Recognition of 5-formyltetrahydrofolate cyclo-ligase by a helical minibinder

A surface built largely from loops poses a mixed chemical problem: its nonpolar side chains invite burial, while its charges and exposed peptide groups need partners once water is displaced. The site considered here, on 5-formyltetrahydrofolate cyclo-ligase from Robbsia andropogonis, presented all of these to a 73-residue minibinder. All structures and binding effects below were computed rather than measured.

Target sequence: MLPLRQQALSSNPETSRAITAGVRAWLDEQRVRCVGFYWPLAGEPDVRAAVTDWLAADTDRRAALPEVVHAATALRYVAWTPETAMRKGRYGIAVPESGTEDASTNNMTPDALLIPCVGFDGRGFRLGYGGGYYDRTLASAACRPATLGVALDATRVVTLPTDAFDIPLDAIQTERQRYYR

Starting binder: MSEEELKKEYLEMVERLKKELEELVPKLKDEEKKRALEAIVDQIMKHGKDIEPPFRKRFKKSVEALIEQLRQE

Computed backbone of the complex, before any changes:
């Protein structure tokens, strides 16, 4: 079975290069060992090149992808490399083929997260796809990871509605700049 | 109201918000913003249909905030 494909591969190459450069620079700045990222859906900025390049630069680095294990719970992060076979998981989200095994074998605890944002504001709040999985993940973390939202600059809004459940991200990277909380 | 009836009402609301975005986005003067939103609106609303009940109100409010922002253009 072919891996899931993302239509964003046909998007503006300049936008893709800028996102890649910005995300890669942020990862280097954080001095982290394990990044949890996301497999891009159509329209989302594609972070895979930045993660792949970051991994290749240091063999001690690790990457992981999120999996929804149960409804309304924190995400489980499963180890990933460029050679990892992918399958379709819950909600059509691509996950590593080994992701449904015993949690003790492939679970990762990222110290940095790349989080896709449909929209965002200058305070670091985001319009996500709903479900609250990232907020639950951040709220439940014993050590809060560094967080970078990834978005298209055109989706910035002045002020998003928020409540006590919403956790702002440390920064938002777009193809034009990086916004810091 | 049963869980099935609540889900049906929610999906109807998601469809209404989707249609509203589909009418607004092509009319935007900012071509870069229009192109970016055209690329992701269908995906946002498709994912919105699968949102768990406790988070549906937040999804609705977030999309409504985006719509309100776009109407000011």
């Amino acid at each position: 079975m072919l891996p899931l494909r993302q239509q964003a591969l046909s998007s503006n190459p300049e936008t893709s290069r800028a996102i890649t450069a910005g995300v890669r620079a942020w990862l280097d700045e954080q001095r982290v060992r394990c990044v949890g990222f996301y497999w891009p859906l159509a329209g989302e900025p594609d972070v895979r090149a930045a993660v792949t390049d970051w991994l290749a630069a240091d063999t001690d680095r690790r990457a992981a992808l999120p999996e929804v294990v149960h409804a309304a719970t924190a995400l489980r992060y499963v180890a990933w490399t460029p050679e990892t076979a992918m399958r379709k998981g819950r909600y059509g989200i691509a996950v590593p083929e080994s992701g449904t095994e015993d949690a003790s074998t492939n679970n990762m605890t990222p110290d940095a997260l790349l989080i896709p944002c449909v929209g965002f504001d200058g305070r670091g709040f985001r319009l996500g796809y709903g479900g609250g999985y990232y907020d639950r993940t951040l709220a439940s973390a014993a050590c809060r990871p560094a967080t970078l939202g990834v978005a298209l600059d055109a989706t910035r809004v002045v002020t998003l509605p928020t409540d006590a459940f919403d956790i702002p991200l440390d920064a938002i990277q777009t193809e034009r700049q990086r916004y810091y909380r | 109201m049963s869980e099935e009836e609540l889900k049906k009402e929610y999906l109807e609301m998601v469809e209404r918000l989707k249609k509203e975005l589909e009418e607004l986005v092509p009319k935007l003067k900012d071509e870069e913003k229009k192109r970016a939103l055209e690329a992701i609106v269908d995906q946002i609303m498709k994912h919105g249909k699968d949102i768990e009940p406790p988070f549906r109100k937040r999804f609705k409010k977030s999309v409504e905030a985006l719509i309100e922002q776009l109407r000011q253009e």

The binder approached with its second and third helices and the loop between them. Mutations always refer to the binder, and each variant was compared with the parent, the best design up to that point.

The first variant combined Q43M, K46N, E52D and R58K, and was predicted to bind better. Met43 settled against target Gly43, Glu44 and Tyr129, where glutamine had made only glancing contact. Asp52 hydrogen-bonded to target Tyr91 and Tyr133, Lys58 preserved the salt bridges to target Asp135 and Asp166, and Asn46 had no steady partner. All four passed into the new parent, their individual contributions unresolved.

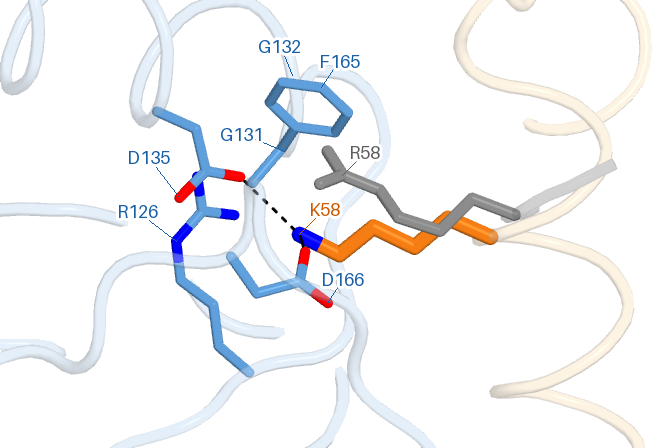
R58K near target Asp135 and Asp166, with the old side chain gray, the new one orange and target residues blue. Throughout, dashed lines are the polar contacts of just the one model drawn; only those that persist from model to model count as bonds in the text.

K61E with V63M was predicted to be neutral, and the parent was retained. Binder residue 61 lay against target Pro161 with either charge, suggesting that its aliphatic stem made the contact. Met63 only grazed target Leu127, on which valine had rested.

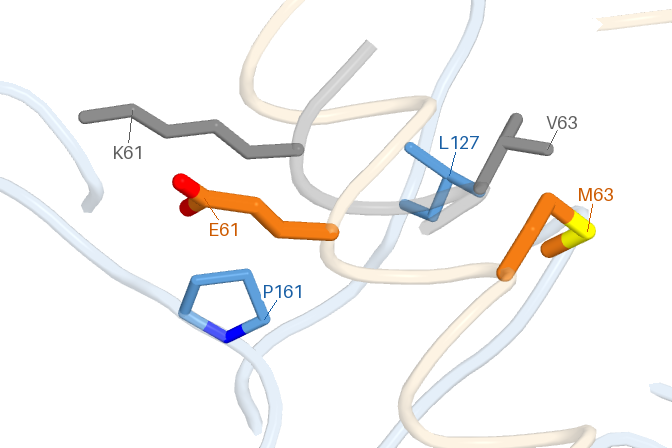
K61E and V63M with target Leu127 and Pro161.

Q69E alone was expected to hurt and was rejected. Gln69, in the third helix, had hydrogen-bonded to the backbone of target Arg156 and Val158; the variant could not be placed reliably. An amide can donate hydrogen bonds and a carboxylate cannot, which may explain the loss.

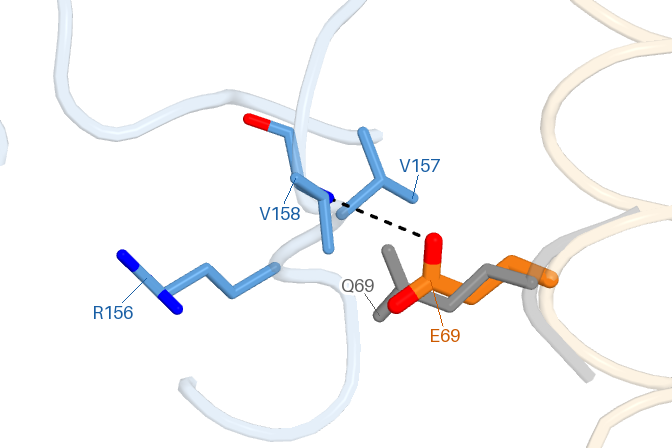
Q69E beside target Arg156, Val157 and Val158.

With F59L and K61Y, predicted binding became far worse. Binder Phe59 had rested on target Leu127 and Lys61 on target Pro161. No dependable pose emerged to show which change mattered, and both were dropped.

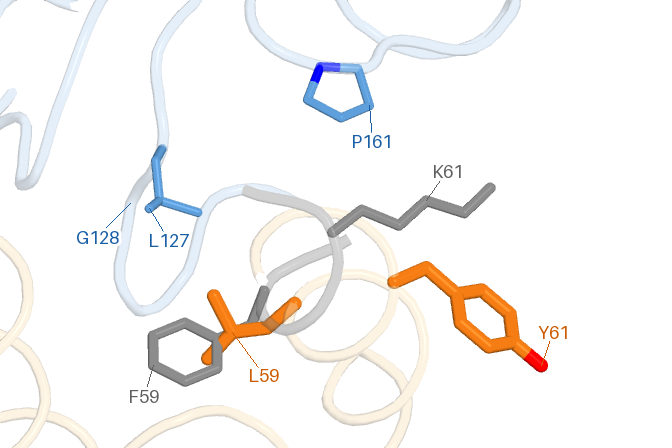
F59L and K61Y with target Leu127, Gly128 and Pro161.

The modelled interface improved with E38D and S62Q, giving a new parent. Ser62 had reached only target Leu127. The longer glutamine also touched Leu160 and Pro161 and hydrogen-bonded to the backbone of Gly128 and Pro161. Since Asp38 made no lasting contact, Gln62 seemed the likelier source of the gain.

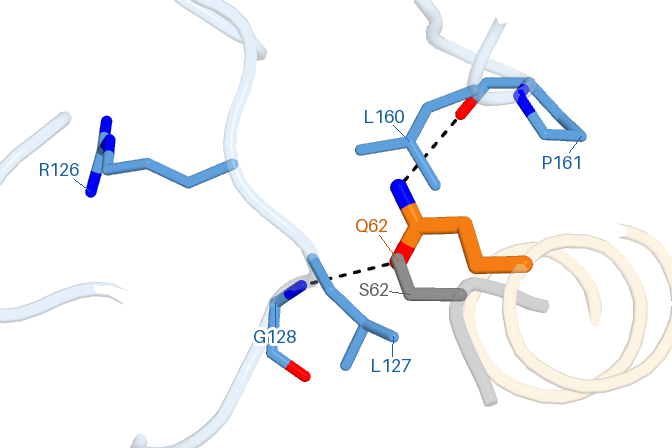
S62Q among target Leu127, Gly128, Leu160 and Pro161.

Pairing H47F with Q69E was predicted to be deleterious, and the parent stood. In the binder's loop, phenylalanine extended histidine's contact with target Tyr129 to Leu41 and Tyr91. Glu69 stayed against target Val157 but lost the backbone hydrogen bonds, plausibly outweighing the added packing.

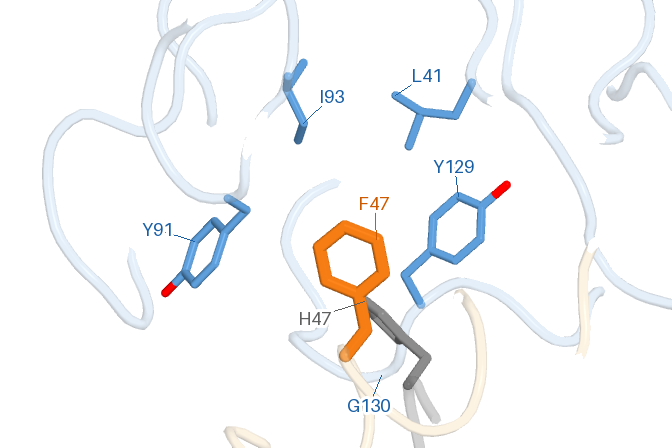
H47F with target Leu41, Tyr91, Ile93 and Tyr129.

M13L and V63M left predicted binding about the same and were not kept. Binder residue 13, in the first helix, made no steady target contact in either form. Met63 reached target Leu127 without evident benefit.

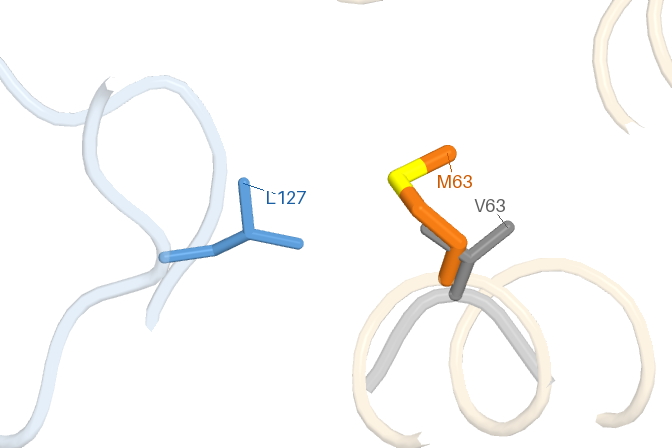
V63M beside target Leu127.

The combination I51T, F55M, K58P and Q62L was expected to hurt greatly and was discarded. No credible pose was obtained. Binder Ile51 and Phe55 had touched the target only lightly, but proline could not replace the salt bridges of Lys58, nor leucine the hydrogen bonds of Gln62. Proline might also have disturbed the third helix.

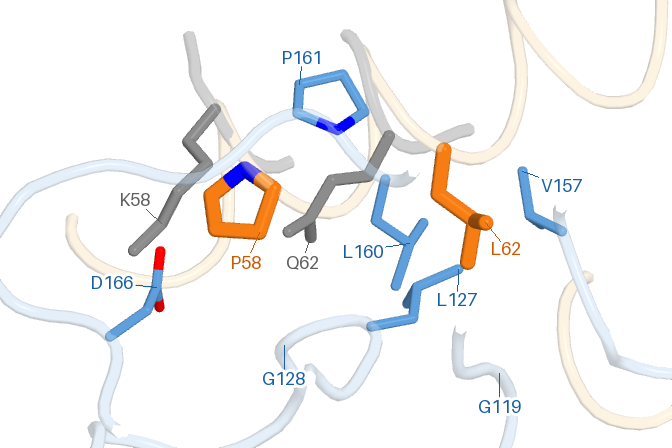
Q62L and K58P laid onto the parent's pose, near target Leu127, Pro161 and Asp166.

A variant carrying D42G, H47F and I51G was predicted to bind better and became the parent. Phe47, this time accompanied by Gln69, lay against target Leu41, Ile93 and Tyr129, a nonpolar group suited to a phenyl ring. Gly42 had no steady contact and Gly51 only slight ones, but binder Gly48 gained a main-chain hydrogen bond with target Tyr129. The glycines may have let the loop adjust, though no mutation was isolated.

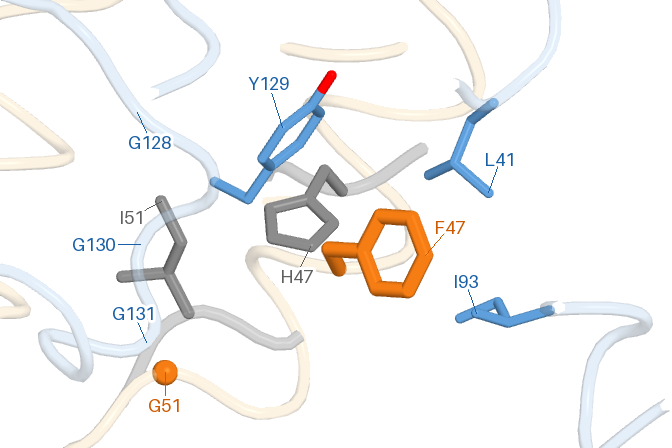
H47F and I51G with target Leu41, Ile93, Tyr129 and Gly130.

With A39V, F47M, F55Y and Q69K, the modelled interface deteriorated sharply, so none was adopted. The binder shifted. Val39 gained packing on target Gly43 and Leu152, and Lys69 still bonded to target backbone. However, Met47 kept only Tyr129 of phenylalanine's partners, and Tyr55 lost the contacts with target Gly132, Asp135 and Arg136.

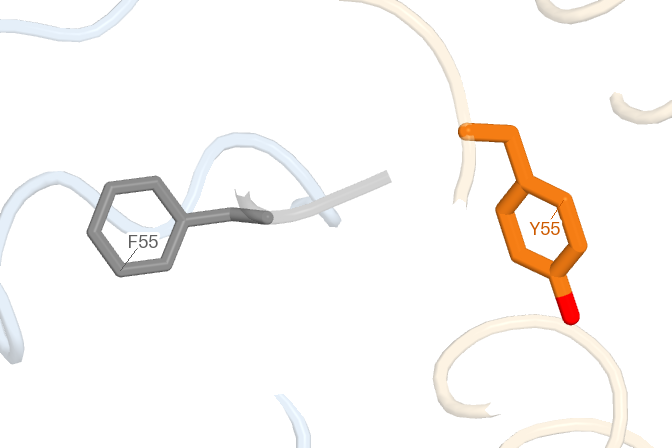
F55Y, with the old binder laid onto the new pose and no target residue close enough to draw.

F55D by itself was predicted to be strongly deleterious and was rejected. The ring had lain against target Gly132, Asp135 and Arg136, whereas aspartate sat near the like charge of target Asp163. The pose shifted, and binder Phe47 left target Leu41 and Ile93. Lost packing and repulsion probably both contributed.

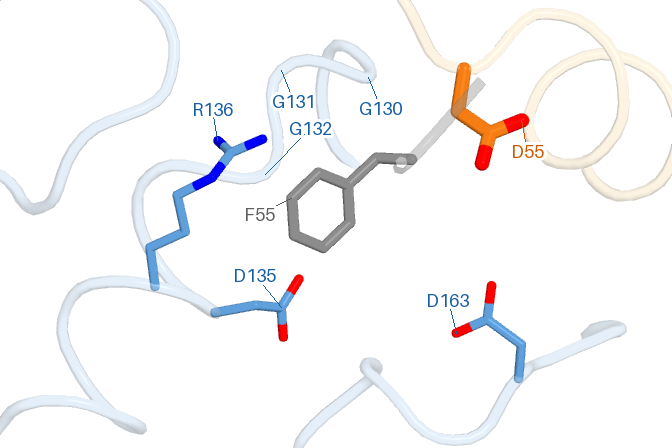
F55D near target Asp135, Arg136 and Asp163.

The single mutation M43R was expected to help, and it entered the parent. Arginine kept methionine's contacts with target Leu41, Ala42 and Tyr129 and added a hydrogen bond to the backbone of Ala42. A long stem ending in a donor apparently satisfied both aspects of this spot. Nearby, the main-chain bond to target Tyr129 passed from binder Gly48 to Met45.

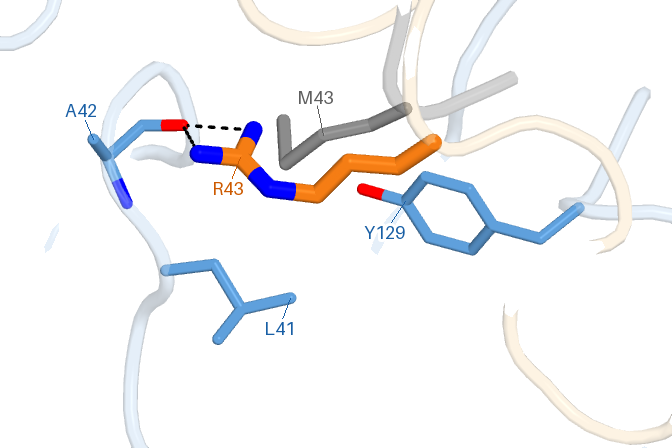
M43R against target Leu41, Ala42 and Tyr129.

Together, D38E, R43Q, D52P and A65L were predicted to bind much worse and were set aside. The binder took a different pose, with Glu38 pairing with target Arg5 and Leu65 still on target Pro161. Gln43 left arginine's partners for target Gln6, Gly43 and Val118, while Pro52 forfeited aspartate's salt bridge to target Arg136.

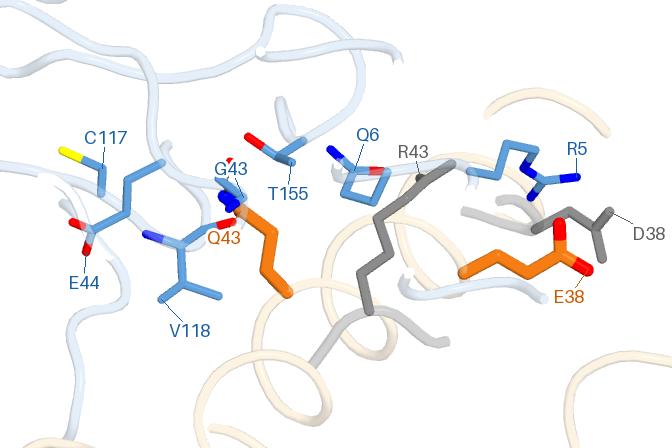
R43Q and D38E near target Arg5, Gln6 and Val118, with the old binder laid onto the new pose.

Reverting two positions through R43M and Q62S made the modelled interface far worse, and the parent remained. Met43 retained the packing but not the bond to target Ala42. Ser62 touched target Leu127 but lost Leu160 and Pro161. Both changes removed backbone hydrogen bonding, a likely cause of the decline.

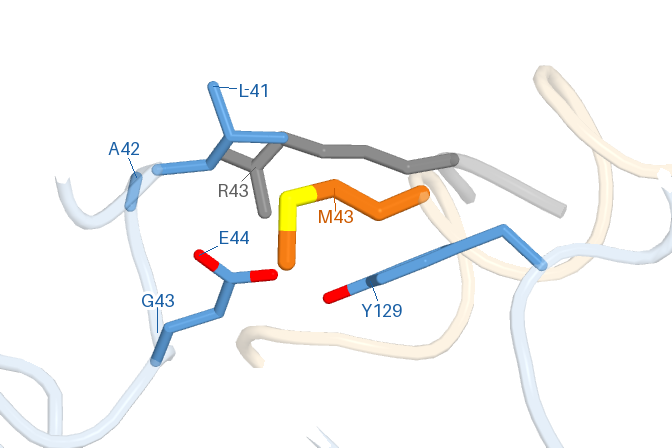
R43M with target Leu41, Ala42 and Tyr129.

R35A, G51K, F55L and F59Y were jointly expected to hurt severely and went no further. In a shifted pose, Ala35 lacked arginine's bond to the backbone of target Gln7, and Leu55 merely brushed the surface. Lys51 met target Gly130, and Tyr59 kept phenylalanine's partners, so the losses at 35 and 55 were the more obvious suspects.

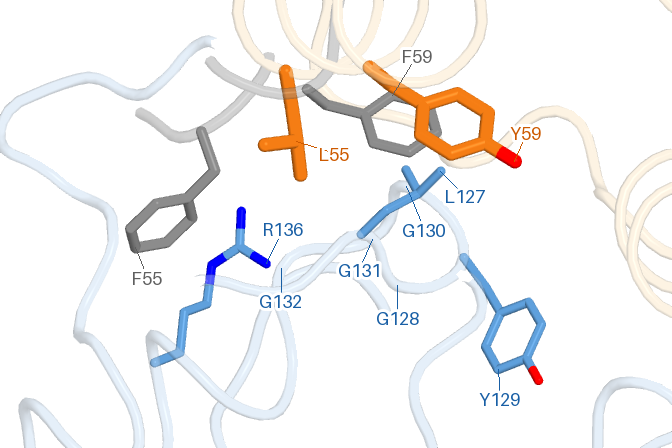
F59Y and F55L near target Leu127, Tyr129, Gly130 and Arg136.

Predicted binding also fell steeply with R43F, D52K, F55L and Q69G, which were not retained. Phe43 packed broadly but could not donate a side-chain hydrogen bond. Lys52 lost the salt bridge to target Arg136, Leu55 and Gly69 had no steady contacts, and the binder shifted.

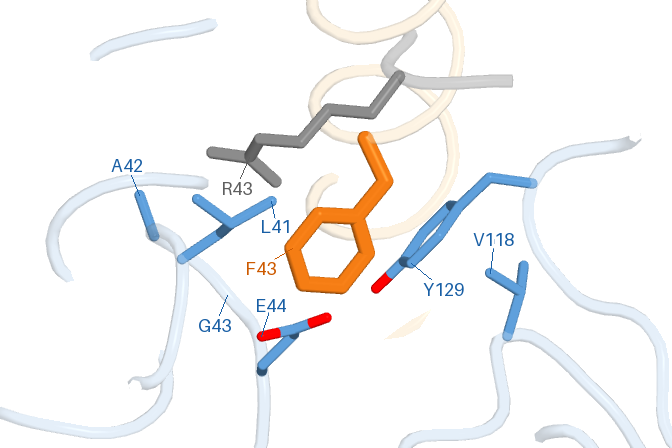
R43F among target Leu41, Glu44, Val118 and Tyr129.

V14I, R43M and Q69E proved strongly deleterious in the prediction and were rejected. Binder residue 14 stayed out of the interface. Met43 lost target Leu41 and Ala42, while Glu69 kept a backbone bond to target Val158 but not Arg156, again suggesting a cost to removing donors.

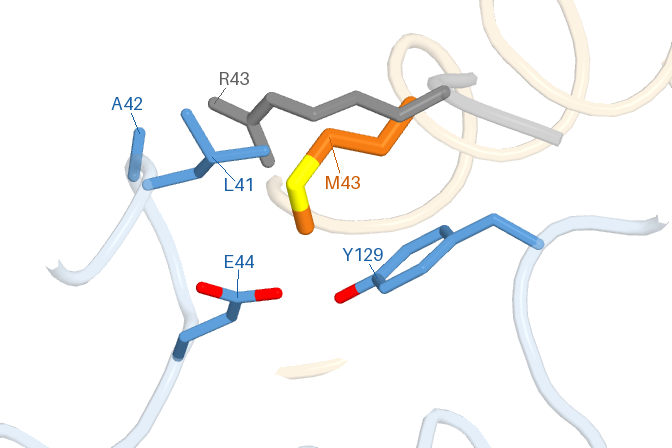
R43M near target Leu41, Ala42, Glu44 and Tyr129.

The best design overall was therefore the parent formed by M43R. It carried E38D, D42G, Q43R, K46N, H47F, I51G, E52D, R58K and S62Q, had a confidently modelled interface, and was predicted to bind far better than the starting binder.

Final binder: MSEEELKKEYLEMVERLKKELEELVPKLKDEEKKRALDAIVGRIMNFGKDGDPPFRKKFKKQVEALIEQLRQE

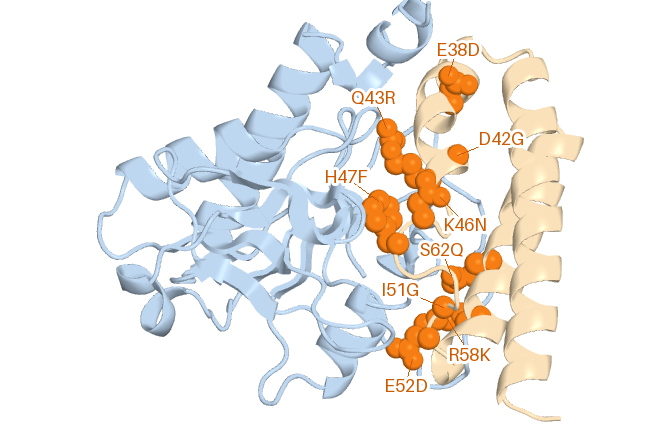
The final complex, with the target pale blue, the binder pale orange and side chains that differ from the start as orange spheres.

For this target, the predictions favored long side chains that both packed and hydrogen-bonded to exposed backbone: binder Arg43 at target Ala42, Gln62 at Pro161, and Gln69 at Arg156 and Val158. They also favored phenylalanine at binder position 47, among target Leu41, Ile93 and Tyr129, and at 55, against Asp135 and Arg136. Phe59 on target Leu127, an acid at 52 facing Arg136, and a base at 58 facing Asp135 and Asp166 completed the arrangement, although these, like positions 47 and 62, were changed only in combination. Positions 61 and 63 appeared more tolerant. The clearest things to avoid were a carboxylate at 55 or 69 and the loss of arginine at 43, where nonpolar packing alone was predicted to bind less well.